# Replacing residues in a minibinder against a GAF domain protein

The starting design was an 84-residue minibinder that lay with its second helix and first strand against its target, a GAF domain-containing protein from Desulfuromonadales.

Target sequence: MTIADFSPHFARTLVATAKKQRLETAATEIAAFFAVTPHEVAFFQVDSRGRSAVFRWPPQAGSTMNIPLKSYGSSLVSATAREERGFINNAFVTTPHLHMFEHVLAEPQQRIPVQKIMSARVSVDGVLRGIIQVCRKGRNRDEAGADFSNDDLLHLEQIAEILARFDL

Starting binder: MKGEKEIDLSPELEKKIREALEKAGLDPDSDLFDLFEVIEEVFHDNGIKAFFFGVRRDDDDDIFKFEIPLDDYETVVLVLRRKR

This is the structural model for those sequences.
């Protein structure tokens, strides 16, 4: 399915989906588009002051940590919030990073490394509301599948624009 | 993969954190991210390369989770306990 076919399908699906199921439905649809699993998609909600984000998806066990967005160190989440652009990293395991995706998952795959990731902003009229990440996990780069391309990131950004129109 | 460890801060670093919070007019009921920003600044000013990946407030404690970067995979937890 192309992005031109996916976009109207995605929007219609979210319109038809009750609010409490929208996160899981969106994650499932986005995962299918990028040929990943729903737990390789992450949604972060940015707080009203723009200082923290929390995982909204995948579901977490126990109390949720607040992820700092303004820090001397750089995380992919904080860079996405600060630099007003999306990112791709196809060598993520070898790049120093926050292990939040690995630490917040409760599924049996939570110890499988994130090899490749892309990160995009969810904004309404220039106001950051959230961040979407799509990753490919694998014990090595070959198990994780294909690299994300610049077109993949462009498509994720287009999907993020649609997602921004919905209460999740 | 290494797990979480609780370690004691040096008495010197603990004192610097307490002094910085007092100078900023902050107390345990202050906004969590106001506390975080002061603590991170003290770490940075003392050459501690910590990468904070999680902050939360519990009923009794404020929890600051971080990793020491580069080749250190250990999660370190700073706990600020409220006085009874």
């Amino acid at each position: 399915m192309t992005i031109a076919d996916f976009s109207p399908h995605f929007a219609r699906t979210l319109v038809a989906t009750a609010k409490k199921q929208r996160l899981e439905t969106a994650a499932t649809e986005i995962a299918a588009f990028f040929a990943v699993t729903p737990h390789e998609v992450a949604f972060f909600q940015v707080d009203s002051r723009g200082r923290s984000a929390v995982f909204r998806w995948p579901p977490q066990a126990g109390s949720t940590m607040n992820i700092p967005l303004k820090s001397y160190g750089s995380s992919l989440v904080s860079a996405t919030a600060r630099e007003e652009r999306g990112f791709i990293n196809n060598a993520f395991v070898t790049t120093p990073h926050l292990h939040m995706f690995e630490h917040v998952l409760a599924e049996p795959q939570q110890r499988i490394p994130v090899q490749k990731i892309m990160s995009a902003r969810v904004s309404v009229d220039g106001v950051l509301r959230g961040i979407i990440q799509v990753c490919r996990k694998g014990r090595n780069r070959d198990e994780a599948g294909a690299d994300f391309s610049n077109d993949d990131l462009l498509h994720l950004e287009q999907i993020a624009e649609i997602l921004a129109r919905f209460d999740l | 993969m290494k797990g979480e460890k609780e370690i004691d801060l040096s008495p010197e670093l603990e004192k610097k954190i307490r002094e910085a919070l007092e100078k900023a007019g902050l107390d345990p009921d202050s906004d969590l991210f106001d506390l975080f920003e002061v603590i991170e600044e003290v770490f940075h000013d003392n050459g501690i390369k910590a990468f904070f990946f999680g902050v939360r407030r519990d009923d009794d404690d404020d929890i600051f989770k971080f990793e020491i970067p580069l080749d250190d995979y250990e999660t370190v937890v700073l706990v600020l306990r409220r006085k009874r």

Binder residues D31, D34 and E37 formed salt bridges with target R51, and D31 also reached target R49. The binder's F33, F36, F52 and V55 gathered around target P68, while its first strand paired with the target backbone at N66.

All structures, and all judgments of whether binding rose, fell or held, were computed rather than measured. Each round altered the best design so far, called the template.

## Round 1: F53V

Binder F53, in the first strand, rested against target L98 and was replaced by valine. With this replacement, recognition of the target was predicted to deteriorate sharply. The variant could not be placed reliably, perhaps because valine was too short to fill the ring's place. The template kept F53.

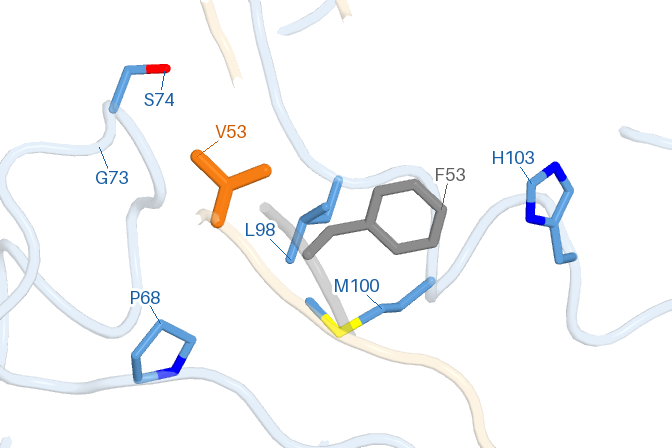
F53V near target L98, M100 and H103, with the old side chain gray, the new one orange and target residues blue. Throughout, dashed lines are the polar contacts of just the one model drawn; some don't hold up in repeat predictions, and the text doesn't count them.

## Round 2: F33D

Aspartate replaced binder F33, which lay in the second helix against target R51, S52 and P68. Relative to the template, F33D was expected to bind far worse, and it was dropped. No dependable bound structure emerged. A charge near the target arginine apparently could not substitute for a broad nonpolar surface against the proline.

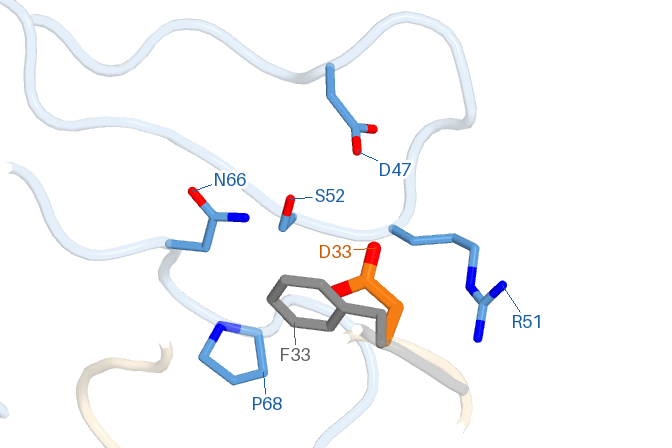
F33D beside target R51, S52 and P68.

## Round 3: F51R and G54D

Two replacements were made in the first strand, where binder F51 touched target G73, S75, H97 and L98, and binder G54 grazed target N66. The pair was predicted to enhance affinity and entered the template.

The binder's new R51 lay along target P96, H97 and L98. Its D54 met target M65 and hydrogen-bonded to the backbone of N66, while its F53 gained contact with target H103. Arginine may suit a partly polar loop, and aspartate offered a side-chain hydrogen bond unavailable to glycine, but neither replacement was tested alone.

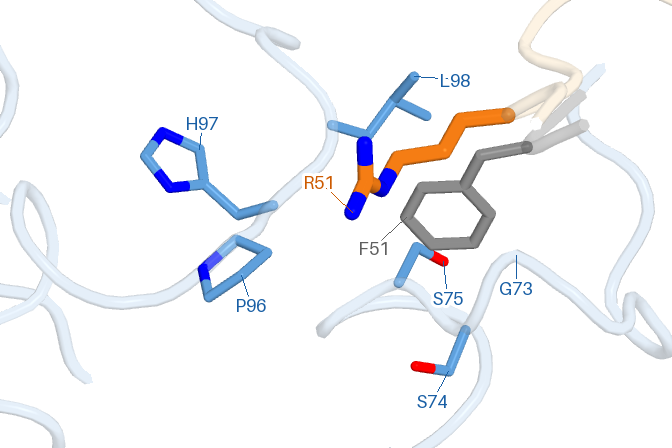
F51R beside target G73, S75, P96, H97 and L98.

## Round 4: R56Q and D72E

Binder R56, in the first strand, brushed target S63 and T64 and became glutamine. Binder D72, a loop residue without lasting target contact, became glutamate. The variant showed much poorer predicted binding and was discarded. Its placement was uncertain, and the sparse original contacts explained neither the loss nor which replacement caused it.

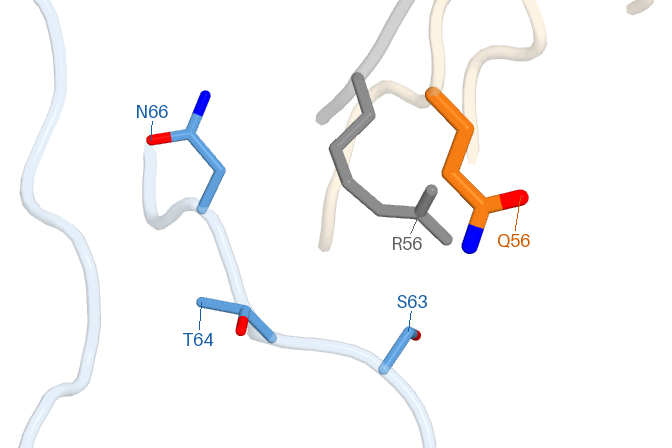
R56Q near target S63, T64 and N66, with the variant laid onto the earlier design's pose.

## Round 5: E41K

Lysine reversed the charge of binder E41, a second-helix residue that touched target Y72. Once this replacement was made, recognition was predicted to improve, and K41 was carried forward. The lysine still lay against Y72, so the contacts alone did not explain the gain. Its flexible chain and positive charge may suit an aromatic ring better than a carboxylate does.

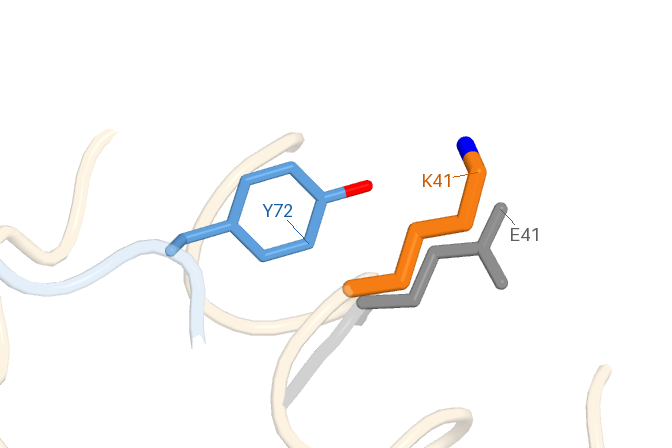
E41K beside target Y72.

## Round 6: F36H

Binder F36, which leaned on target P68 from the second helix, was changed to histidine. Compared with the template, F36H was expected to bind worse, so F36 stayed. Histidine still reached P68, and binder R51 picked up contact with target P96. The smaller, more polar ring was probably a poorer partner for the nonpolar face of P68.

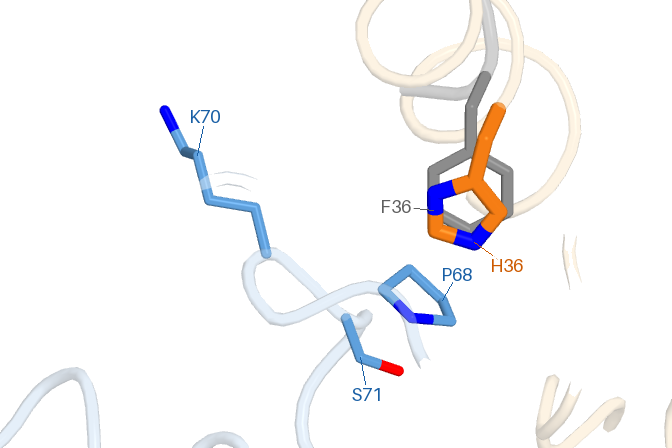
F36H near target P68, K70 and S71.

## Round 7: K2H

Histidine replaced binder K2, in a loop near the amino terminus with no persistent target contact. The replacement was computed to be roughly neutral for affinity and was not kept. H2 likewise failed to engage the target, which plausibly explained the indifference.

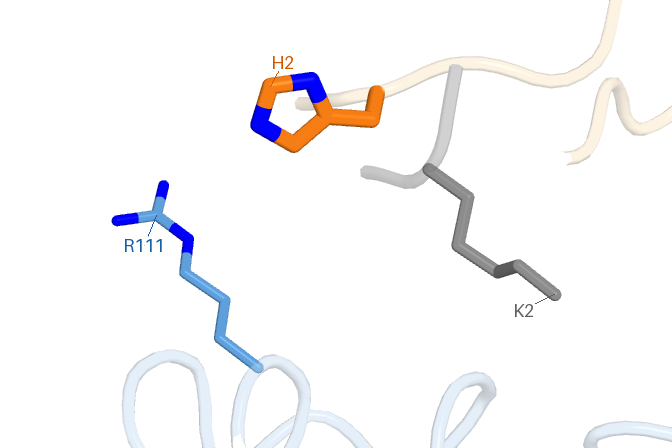
K2H and target R111, with the old binder laid onto the new pose.

## Round 8: F53V

Valine was tried again at binder F53, which in the current template touched target M65 as well as L98. The variant showed far poorer modelled binding, and F53 was retained.

V53 kept M65 but no longer reached L98, and binder E67 lost its hydrogen bond to target H103. Binder E40 gained a hydrogen bond to the backbone of target G73, and binder R51 met target P96, without making up the difference. Together with round 1, this suggested that the site needed the reach of a large side chain.

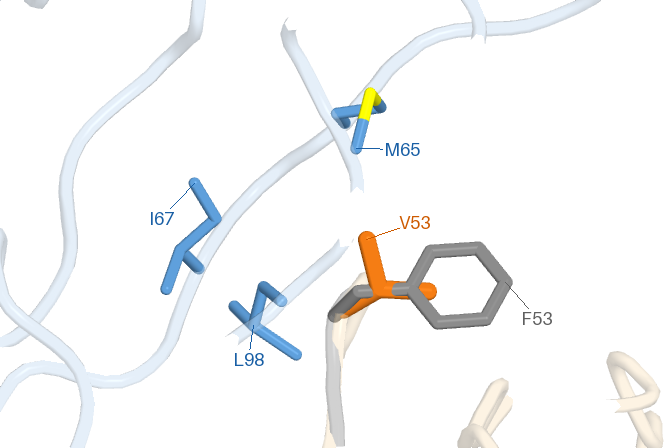
F53V beside target M65, I67 and L98.

## Round 9: R51Y and V55H

Tyrosine replaced binder R51, which lay against target G73, H97 and L98. Histidine replaced binder V55, which touched target P68 and hydrogen-bonded through its backbone to target N66. Relative to the template, the pair was predicted to bind far worse and was set aside. The model gave no trustworthy arrangement. Histidine may have crowded the strand pairing, although a contribution from tyrosine could not be excluded.

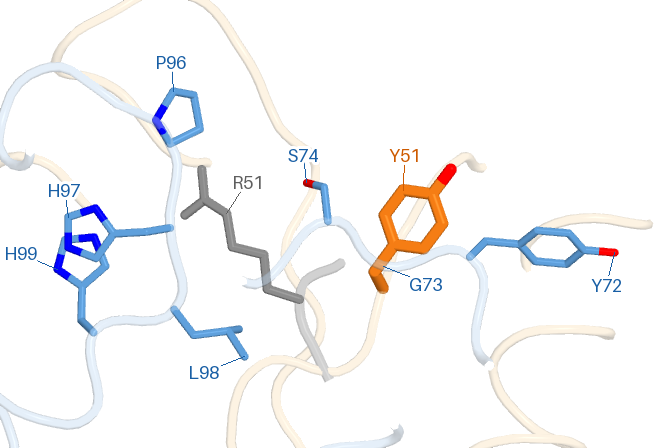
Binder R51Y near target G73, P96, H97 and L98.

## Round 10: V77Y

Binder V77, in the third strand, had no regular contact with the target and became tyrosine. With this replacement, recognition was predicted to continue essentially unaltered, and the template kept V77. The larger ring found no steady partner either, presumably because it lay too far from the interface.

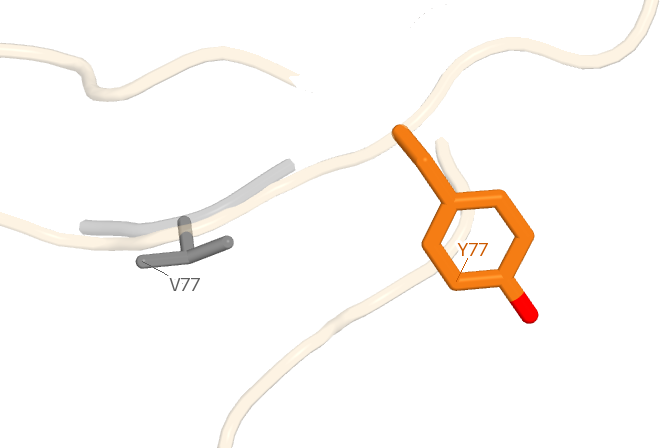
V77Y, with the old binder laid onto the new pose and no target residue close enough to draw.

## Round 11: K41W

Tryptophan took the place of binder K41, the helix residue resting on target Y72. The replacement was classed as strongly reducing predicted affinity, and lysine remained. No reliable complex was obtained. Since both glutamate and lysine had fitted here, the rigid bulk of tryptophan was a likely obstacle.

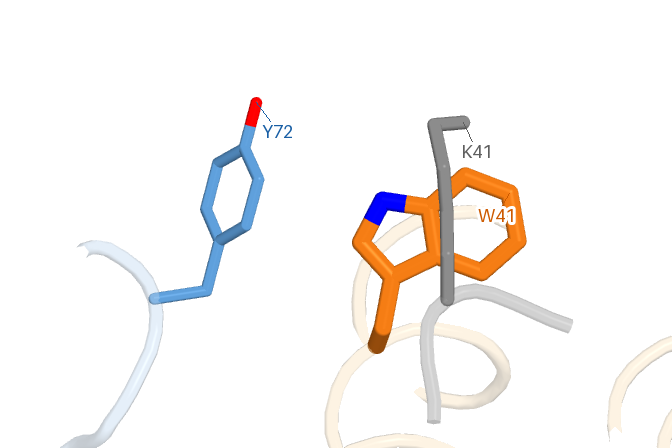
K41W beside target Y72.

## Round 12: D54Q

Binder D54, which touched target M65 and hydrogen-bonded to the N66 backbone, became glutamine. The D54Q variant showed much poorer computed binding and was rejected. Its position on the target was unresolved. Glycine and aspartate had both been accommodated, so glutamine may have been too long for the space beside the paired strands.

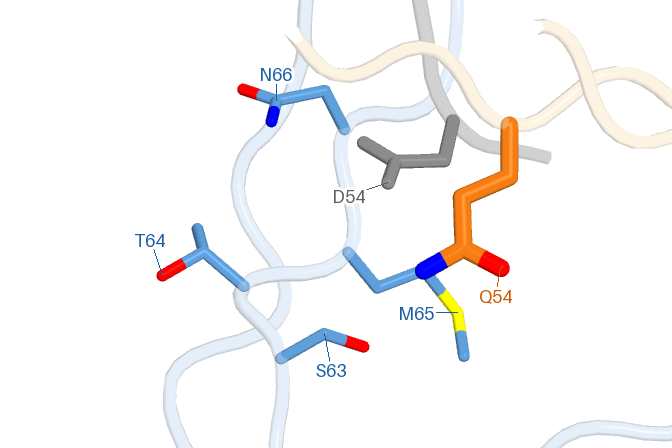
D54Q near target S63, T64, M65 and N66.

## Round 13: R56N

Asparagine replaced binder R56, then in glancing contact with target T64 and N66. After this replacement, recognition was expected to stay about the same, and the template was unchanged. N56 skimmed the same residues, suggesting that arginine's length and charge mattered little here.

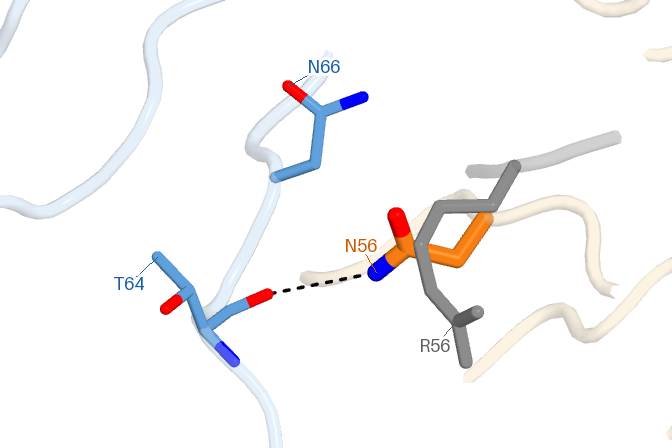
R56N beside target T64 and N66.

## Round 14: E40Y

Binder E40, in the second helix, nestled against target S71 and Y72, hydrogen-bonding to S71 and to the backbone of Y72. It was replaced by tyrosine. Against the template, E40Y was predicted to bind far worse and was not adopted. No convincing bound arrangement was found, possibly because the ring could not fit where the carboxylate had met the loop.

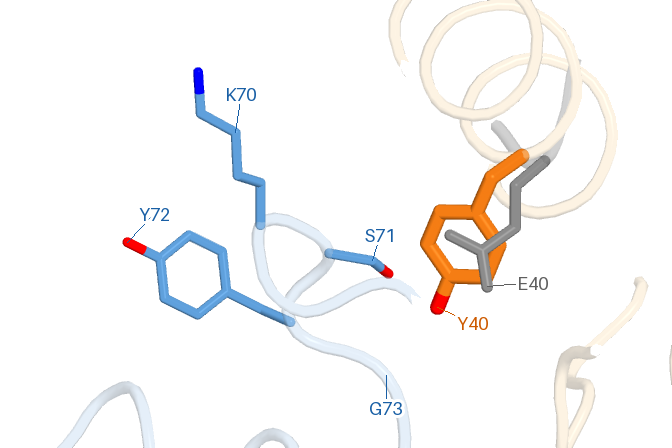
E40Y near target K70, S71, Y72 and G73.

## Round 15: E40L

Leucine was next substituted for binder E40, the hydrogen-bonding partner of target S71 and Y72. The computed effect was a large reduction in affinity, so E40 stayed. This variant also lacked a dependable placement. Leucine is smaller than tyrosine and its side chain cannot hydrogen-bond, which pointed to a need for polar chemistry as well as fit.

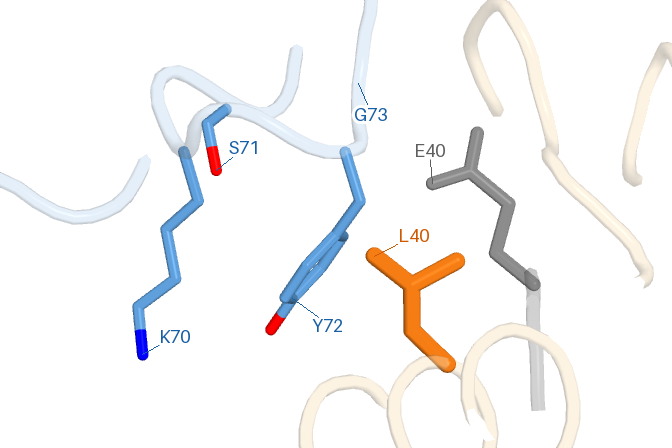
E40L near target K70, S71, Y72 and G73.

## Round 16: E40Q and R56G

Glutamine replaced binder E40 at target S71 and Y72, while glycine replaced binder R56, which lightly touched target T64 and N66. The variant showed far poorer predicted binding, and neither replacement was kept. Its contacts could not be established. Loss of the negative charge may have been responsible, but glycine could also have loosened the first strand.

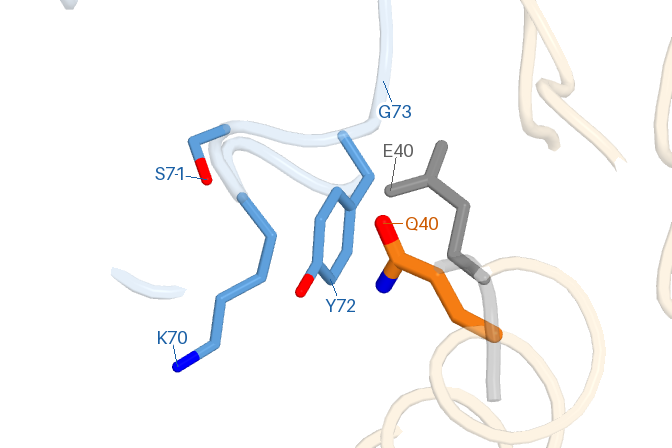
E40Q near target K70, S71, Y72 and G73.

## Round 17: E40D

Binder E40, still engaged with target S71 and Y72, was shortened to aspartate. With this replacement, recognition was predicted to improve, and D40 entered the template.

Aspartate still touched both residues and kept the hydrogen bond to the Y72 backbone, though not the one to S71. Binder F36 now also reached target S71. The shorter acid may have let the helix settle closer to the loop while preserving the carboxylate that tyrosine, leucine and glutamine lacked.

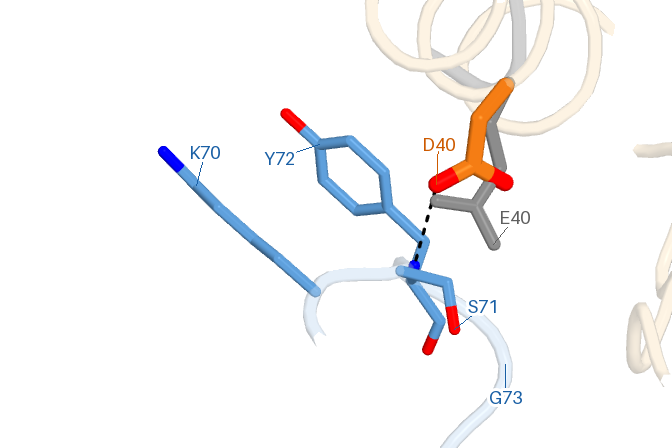
E40D near target K70, S71, Y72 and G73.

## The design carrying E40D, E41K, F51R and G54D

The template from round 17 was the best overall. It was predicted to bind far better than the starting design, and its interface was modelled with confidence.

Final binder: MKGEKEIDLSPELEKKIREALEKAGLDPDSDLFDLFEVIDKVFHDNGIKARFFDVRRDDDDDIFKFEIPLDDYETVVLVLRRKR

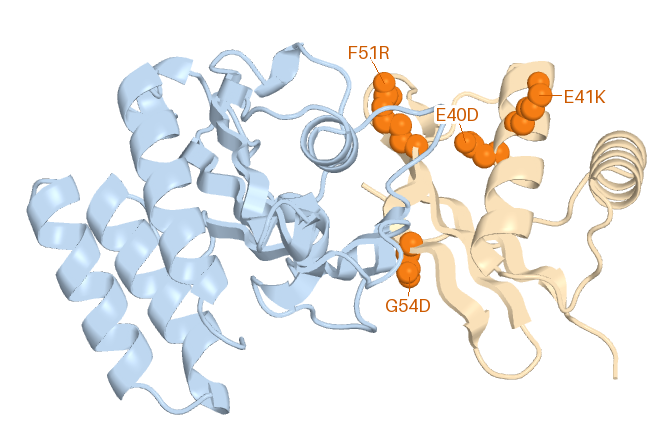
The whole final complex, with the target pale blue, the binder pale orange and the side chains that differ from the start as orange spheres.

Along the binder's helix, the predictions favored phenylalanine at 33 and 36 against target P68, a short acid at 40 for the backbone of target Y72, and lysine at 41 beside that tyrosine. Along the binder's first strand, they favored phenylalanine at 53, spanning target M65, L98 and H103, and the combination of arginine at 51 with aspartate at 54. In the final model, these two hydrogen-bonded to the target backbone at S74 and N66, respectively.

Other contacts were present but never tested singly. Binder D31, D34 and E37 met the target's arginine patch, binder V55 paired with target N66, and binder E67 and Y73 lay against target H99.

The predictions disfavored polar replacements for the helix phenylalanines, a small side chain at binder position 53, bulky or nonpolar residues at 40, a large ring at 41 and a longer side chain at 54. The single replacements tried at binder positions 2, 56 and 77 made little predicted difference.